User: The target is a DUF493 family protein from Bacteroidota.

Target sequence: MTEDELKKFKEKLVETTTFPSVYMFKFIVPSEHRNIALVENLFEEEADIHTKESESGKYISITATQVAMNAEEILHIYKKASEVKGIIFL

Starting nanobody, numbered sequentially: QLQLVESGGGLVQAGGSMRLSCAASRNIFNYEMGWHRQAPGKQRELVAKILADSIDYADSVKGRFTISRDNTKNTVYLQMNSLKVEDTAVYYCAALLGILKDTYWGQGTQVTVSS

Folding the sequences together gives this model.
Amino acid sequence: MTEDELKKFKEKLVETTTFPSVYMFKFIVPSEHRNIALVENLFEEEADIHTKESESGKYISITATQVAMNAEEILHIYKKASEVKGIIFL
Amino acid sequence: QLQLVESGGGLVQAGGSMRLSCAASRNIFNYEMGWHRQAPGKQRELVAKILADSIDYADSVKGRFTISRDNTKNTVYLQMNSLKVEDTAVYYCAALLGILKDTYWGQGTQVTVSS
């Protein structure tokens, strides 16, 4: 995801969301146990996290739900998540 | 901006096969890629989409069409078999970046199926 796309995402998020808000993050990562830990570590302990392996076994879907107090909290998680090689944001 | 260029369209007889290609101007790994079509007088409709290893087809094309992608070539394909006159349409490549809800469109390629 480019810096320009991230900026557009921030603008849409601020325009469409009233904070605090329950936000659902959806990620797909390559099927490696390290990737699950890397993504889970982005969230607070109270986050509701579910994982599901893809039918081929090549990918893991991660859904994480937690309260965000502002857009910057959401953006920081996406910025940190982008460091995970092969991650896809849904 | 992501640019998408379709190729491979043309005239084909009913029962025939055709393969469409969509070349992207940059890496498409993070995008949900898809094919849509629009027949004259009709709304544009989804034909097939692919994200990671997840693939969906419209009911009207299941078993006849196959979507695939080659991320090393930044290219998406639509293999169309057992073509029917009803498949006649302009076919568009689409790329969706999920968190933005933005769809990038190609300019389309005409597929004409004659009986």

Reply: All structures and outcomes here are computed predictions, not measurements.

User: The binder's Leu97 rests against target Met1 and Glu5, while Gly98 grazes target Phe89 and Leu90. Does binding get worse or better with Leu97Asn and Gly98Leu?

Reply: Most likely neither, by prediction, so the starting design remains the baseline. Asn97 hydrogen-bonds to target Glu5 and Leu98 meets Leu90, perhaps offsetting the lost Met1 contact.

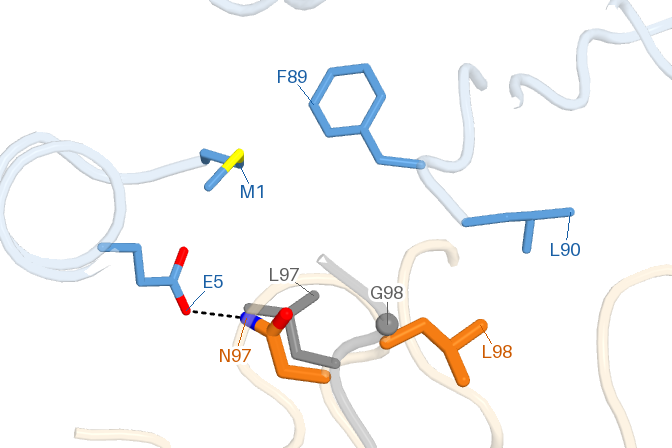
Leu97Asn and Gly98Leu, with old side chains gray, new ones orange, and target Met1, Glu5, Phe89 and Leu90 blue. Dashes in these pictures mark polar contacts in a single prediction; only those that persist from model to model count as bonds in the text.

User: Arg26 forms a salt bridge with target Glu5. Leu100 lies against target Glu5, Lys8 and Phe9, its backbone hydrogen-bonded to Lys12. Do Arg26Thr and Leu100Ile improve complementarity?

Reply: No, predicted binding worsens greatly, with no reliable bound arrangement. Threonine lacks the bridging charge, and isoleucine's earlier branch may fit poorly; either could be responsible.

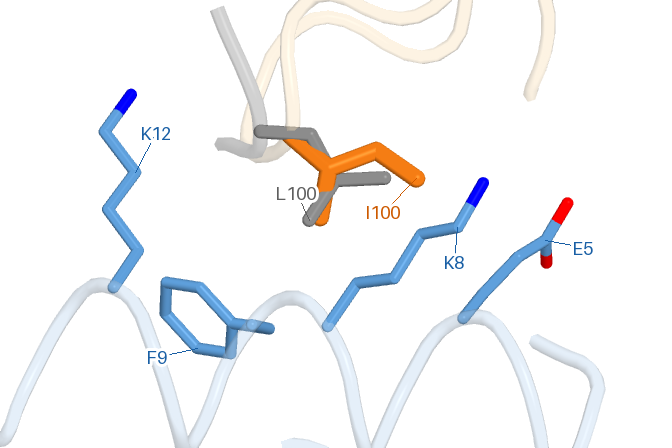
Leu100Ile beside target Glu5, Lys8, Phe9 and Lys12.

User: Phe29 contacts target Gly86 and Ile88. Asp53 hydrogen-bonds to target Ser54 and Ser56 and touches Tyr59. Are Phe29Leu and Asp53Arg deleterious?

Reply: Yes, severely in the prediction, which leaves the binder's placement uncertain. Long, positive arginine may not suit serines that bond to a short carboxylate, though its effect isn't isolated.

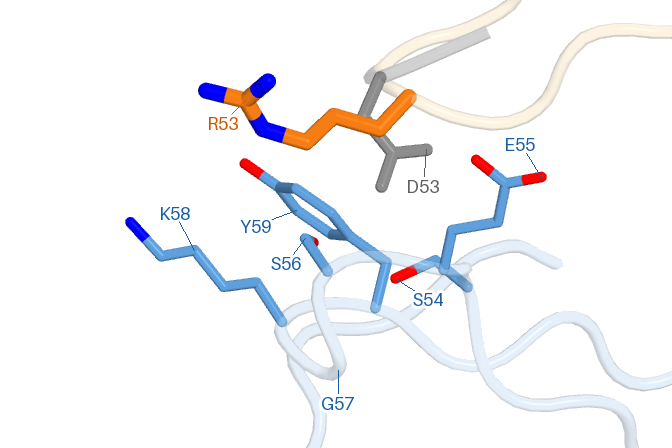
Asp53Arg near target Ser54, Ser56 and Tyr59.

User: Ala52 sits against target Tyr59, and Gly98 skims target Phe89 and Leu90. With Ala52Gly and Gly98Asp, does the binder become less sticky?

Reply: Yes, it is modelled as far less sticky, without a dependable docking position. Removing a packing methyl group and putting charge beside hydrophobic residues could both hurt.

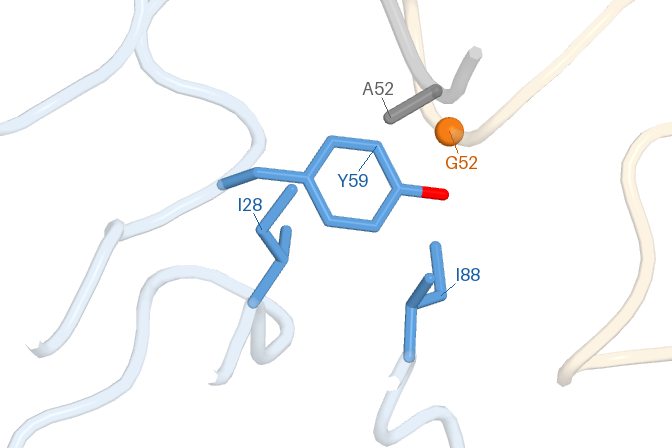
Ala52Gly with target Ile28, Tyr59 and Ile88.

User: Phe29 contacts target Gly86 and Ile88, and Asn30 brushes target Met1, Ile87 and Ile88. Lys101 grazes target Lys12, which pairs with binder Asp102. I need at least the baseline's performance. Does a candidate with Phe29Ile, Asn30Gly, Lys101Asn and Asp102Glu clear that bar?

Reply: Yes, it surpasses it in prediction and becomes the baseline. Ile29 keeps target Gly86, Gly30 grazes Ile88, and Glu102 bridges to Lys8, while binder Leu97 loses Met1. Removing Lys101 may ease repulsion near the target's lysines, but no single replacement can take the credit.

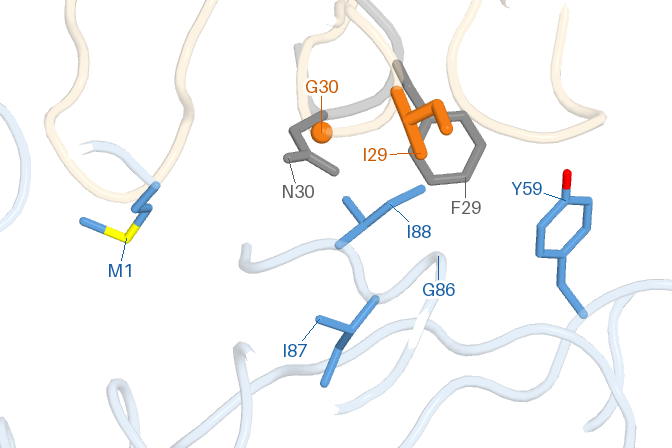
Phe29Ile and Asn30Gly near target Met1, Gly86, Ile87 and Ile88.

User: Gly30 and Asn101 only brush target Ile88 and Lys12, respectively. Is a candidate with Gly30Met and Asn101Asp going to bind worse?

Reply: No, it is predicted to bind better, and both replacements carry forward. Met30 reaches target Met1 and Phe89, and binder Ile99 gains a backbone hydrogen bond to Lys12. Added hydrophobic contact may help, as may Asp101's charge, although it still hardly touches Lys12.

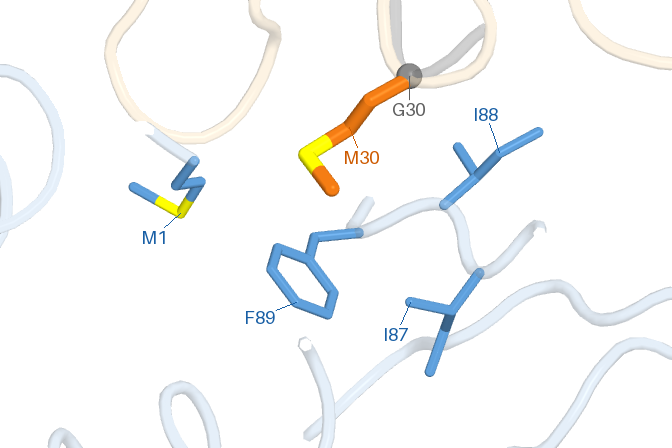
Gly30Met among target Met1, Ile87, Ile88 and Phe89.

User: Tyr31 hydrogen-bonds to target Glu5, and Ala52 contacts target Tyr59. Is binding worse or better with Tyr31Arg and Ala52Tyr?

Reply: Much worse, most likely, as no convincing complex is predicted. Arginine may not reproduce tyrosine's bonding geometry, or Tyr52 may fit poorly; the cause is unresolved.

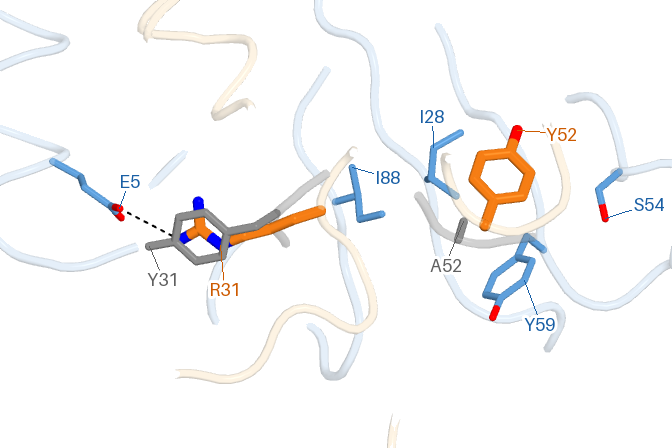
Ala52Tyr and Tyr31Arg with target Glu5, Ile28, Tyr59 and Ile88.

User: Ile29 contacts target Gly86, Met30 meets Met1 and Phe89, Tyr31 bonds to Glu5, and Asp101 grazes Lys12. Do Ile29Val, Met30Ser, Tyr31Phe and Asp101Asn improve complementarity?

Reply: No, computed binding worsens. Val29 and Ser30 make only glancing contact, and Phe31 lacks the bonding hydroxyl. Binder Arg26, Ile99 and Tyr104 also lose their links to target Thr2, Lys12 and Glu5, respectively. These losses probably add up.

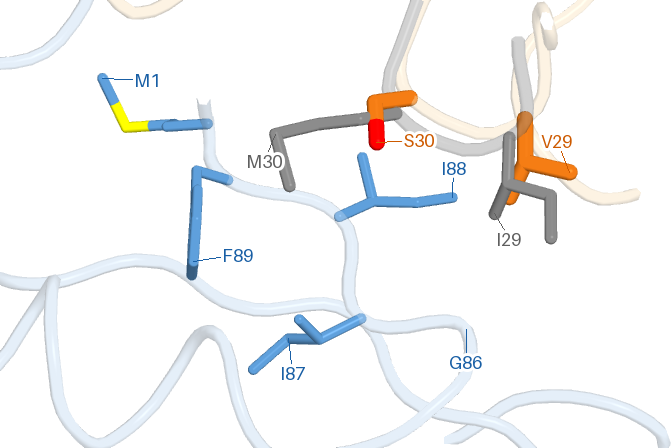
Met30Ser and Ile29Val near target Met1, Gly86, Ile88 and Phe89.

User: Tyr31 and Leu100 both contact target Glu5, while Ala52 and Asp53 share target Tyr59. Is combining Tyr31Asn, Ala52Ile, Asp53Ile and Leu100Tyr deleterious?

Reply: Yes, the predicted damage is large, and the binding position becomes unclear. Disturbing all three binding loops may be too much, and Ile53's side chain cannot hydrogen-bond to the target's serines.

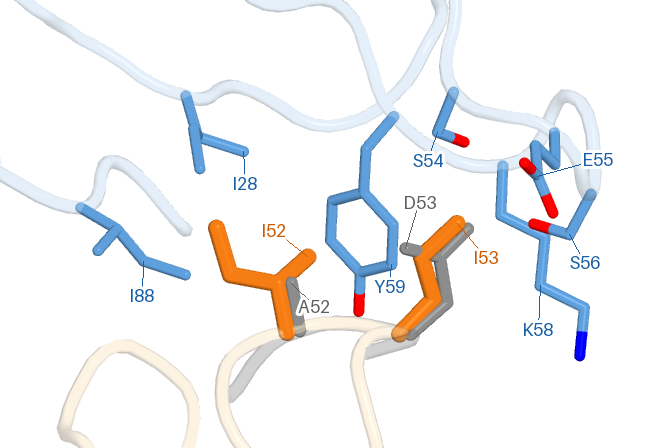
Asp53Ile and Ala52Ile, overlaid on the earlier design's pose, near target Ser54, Ser56 and Tyr59.

User: Gly98 has no consistent contact, and Glu102 pairs with target Lys8. Do Gly98Pro and Glu102Asp make the binder less sticky?

Reply: No, this candidate is predicted to be stickier and becomes the baseline. Pro98 rests on target Leu90, and Asp102 keeps the Lys8 bridge. Binder Leu97 regains target Met1, and Asp101 now bridges to Lys12. Proline may stiffen the loop favorably, though the shorter acid could also contribute.

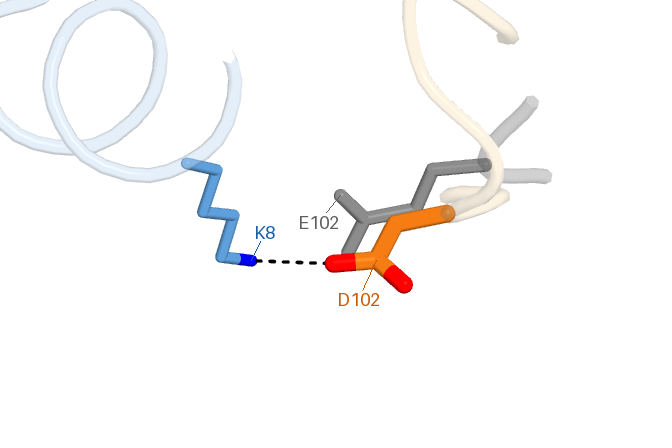
Glu102Asp beside target Lys8.

User: Ala52 touches target Tyr59, and Leu97 touches target Met1 and Glu5. Is a candidate with Ala52Phe and Leu97Met at least as good as the baseline?

Reply: Yes, it roughly matches it in prediction, but isn't carried forward. Phe52 contacts target Ile28, Tyr59 and Ile88, while Met97 keeps only Met1. Gain and loss may cancel, and position 52 apparently has room for a ring.

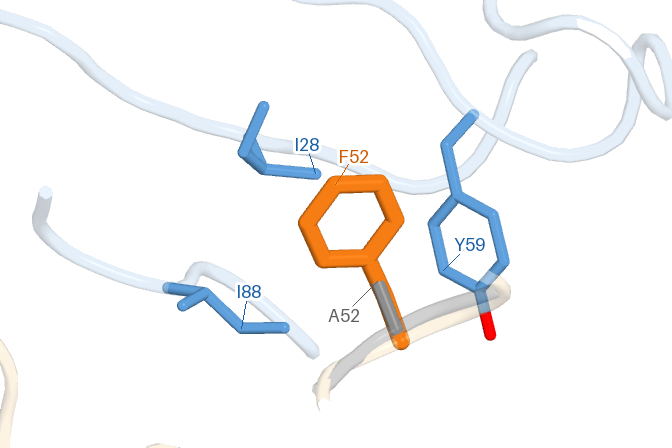
Ala52Phe among target Ile28, Tyr59 and Ile88.

User: Ala52 and Asp53 contact target Tyr59, Leu100 meets target Glu5, Lys8 and Phe9, and Tyr104 hydrogen-bonds to Glu5. Will Ala52Leu, Asp53Ile, Leu100Phe and Tyr104Lys make binding worse?

Reply: Yes, far worse by prediction, with no trustworthy placement. Removing the hydrogen-bonding groups of Asp53 and Tyr104 could explain it, as could crowding at position 100.

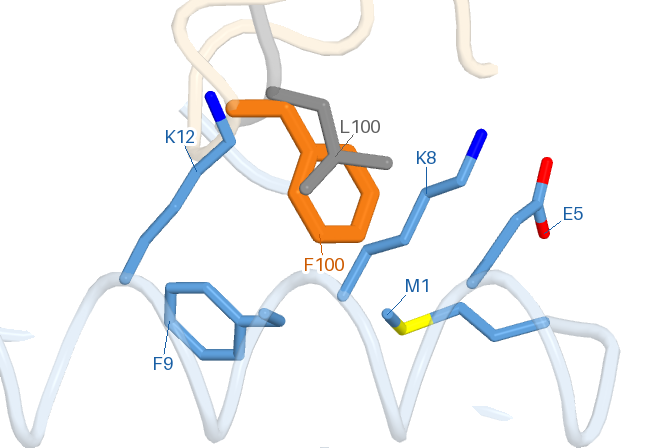
Leu100Phe with target Met1, Glu5, Lys8, Phe9 and Lys12.

User: Arg26 bridges to target Glu5, on the helix where binder Leu100 rests. Does binding get worse or better with Arg26Lys and Leu100Tyr?

Reply: Far worse is the expectation. Lys26 merely grazes target Thr2, Tyr100 keeps only Glu5, and binder Ile99 and Asp101 lose their bonds to Lys12. Charge alone may not replace arginine's reach, and the ring may displace the loop.

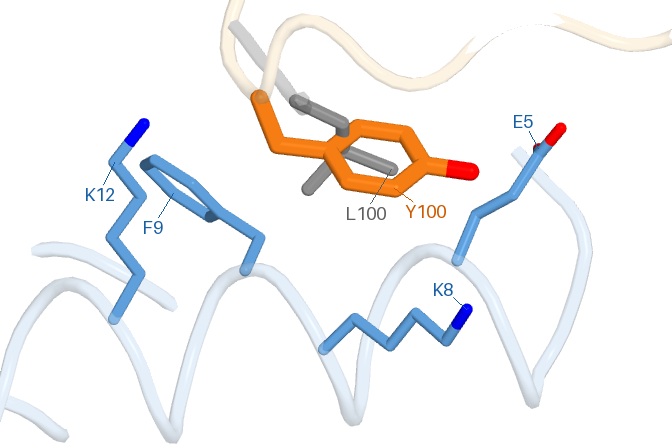
Leu100Tyr beside target Glu5, Lys8, Phe9 and Lys12.

User: Ile29 and Met30 lie against target Gly86 and Phe89, respectively. Do Ile29Phe and Met30Asn, which restore the starting residues, improve complementarity?

Reply: No, modelled binding worsens. Phe29 adds target Ile88, but Asn30 makes only faint contacts. Binder Leu97, Ile99 and Asp101 lose target Met1, Leu90 and Lys12, respectively, suggesting that positions 29 and 30 help seat the neighboring CDR3 loop.

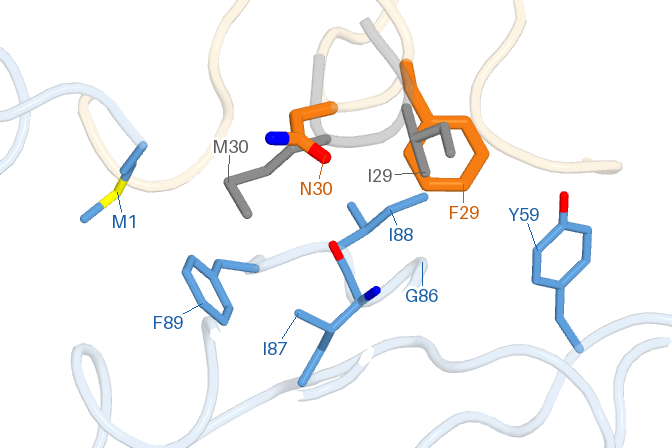
Ile29Phe and Met30Asn near target Met1, Gly86, Ile88 and Phe89.

User: Met30 contacts target Phe89, and Tyr104 bonds to target Glu5. Are Met30Phe and Tyr104Lys deleterious?

Reply: Yes, strongly so in the prediction. Phe30 meets target Ile87 instead, and Lys104 finds no lasting partner. Binder Ile29, Leu97 and Asp101 also lose contacts, so the pair probably shifts how the binder sits.

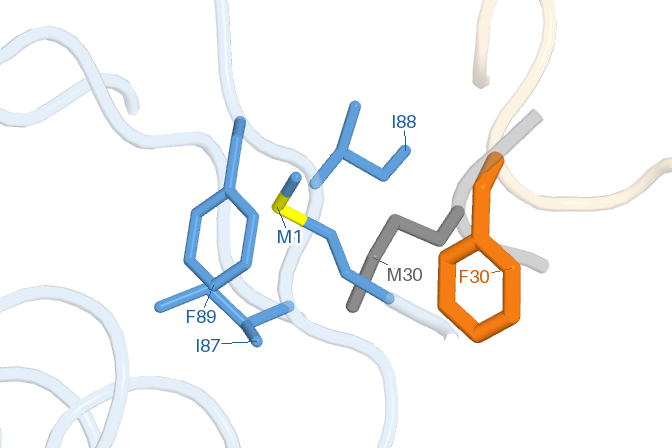
Met30Phe among target Met1, Ile87, Ile88 and Phe89.

User: With Ile29 on target Gly86 and Met30 on target Phe89, are Ile29Val and Met30Lys going to make binding worse?

Reply: No, predicted binding is about equal, and the baseline stays. Val29 retains Gly86. Lys30 bridges to target Glu5, perhaps compensating as binder Arg26 and Tyr31 lose that partner and Leu97 loses Met1.

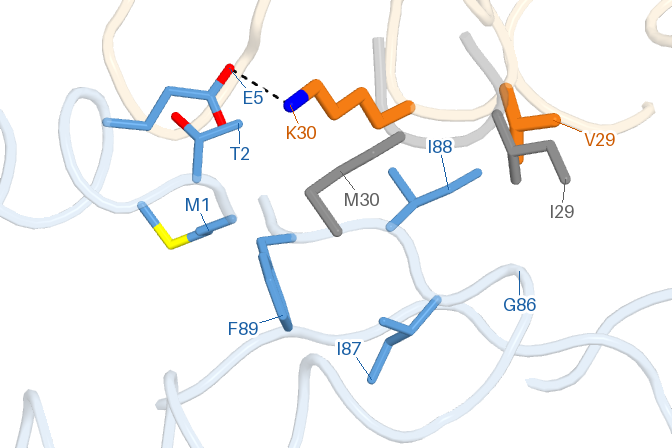
Met30Lys and Ile29Val with target Met1, Glu5, Gly86 and Phe89.

User: Which design is best overall?

Reply: The one carrying Phe29Ile, Asn30Met, Gly98Pro and Lys101Asp relative to the start. It is predicted to bind far better, with a confidently modelled interface.

Its sequence: QLQLVESGGGLVQAGGSMRLSCAASRNIIMYEMGWHRQAPGKQRELVAKILADSIDYADSVKGRFTISRDNTKNTVYLQMNSLKVEDTAVYYCAALLPILDDTYWGQGTQVTVSS

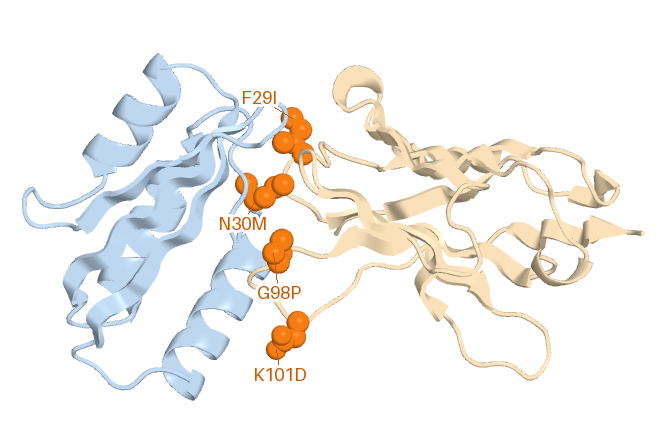
The final complex, with the target pale blue, the binder pale orange, and side chains that differ from the start as orange spheres.

User: What does this target want from a binder?

Reply: The predictions favor a hydrophobic CDR3 stretch followed by acids. Binder Ile99, never varied, contacts target Met1, Phe9, Tyr78, Phe89 and Leu90, flanked by binder Leu97, Pro98 and Leu100. Asp101 and Asp102 pair with target Lys12 and Lys8.

Around that center, they favor Ile29 and Met30 against target Gly86 and Phe89, and Arg26, Tyr31 and Tyr104 bonding to target Glu5. Binder Leu51 and Ala52 cover target Ile88 and Tyr59, while Asp53 offers a short acid to target Ser54 and Ser56.

They argue against disturbing Asp53 or Leu100, swapping Met30 for a small polar residue, or removing Glu5's partners without supplying another. Every candidate combines replacements, so these single-position preferences remain inferences.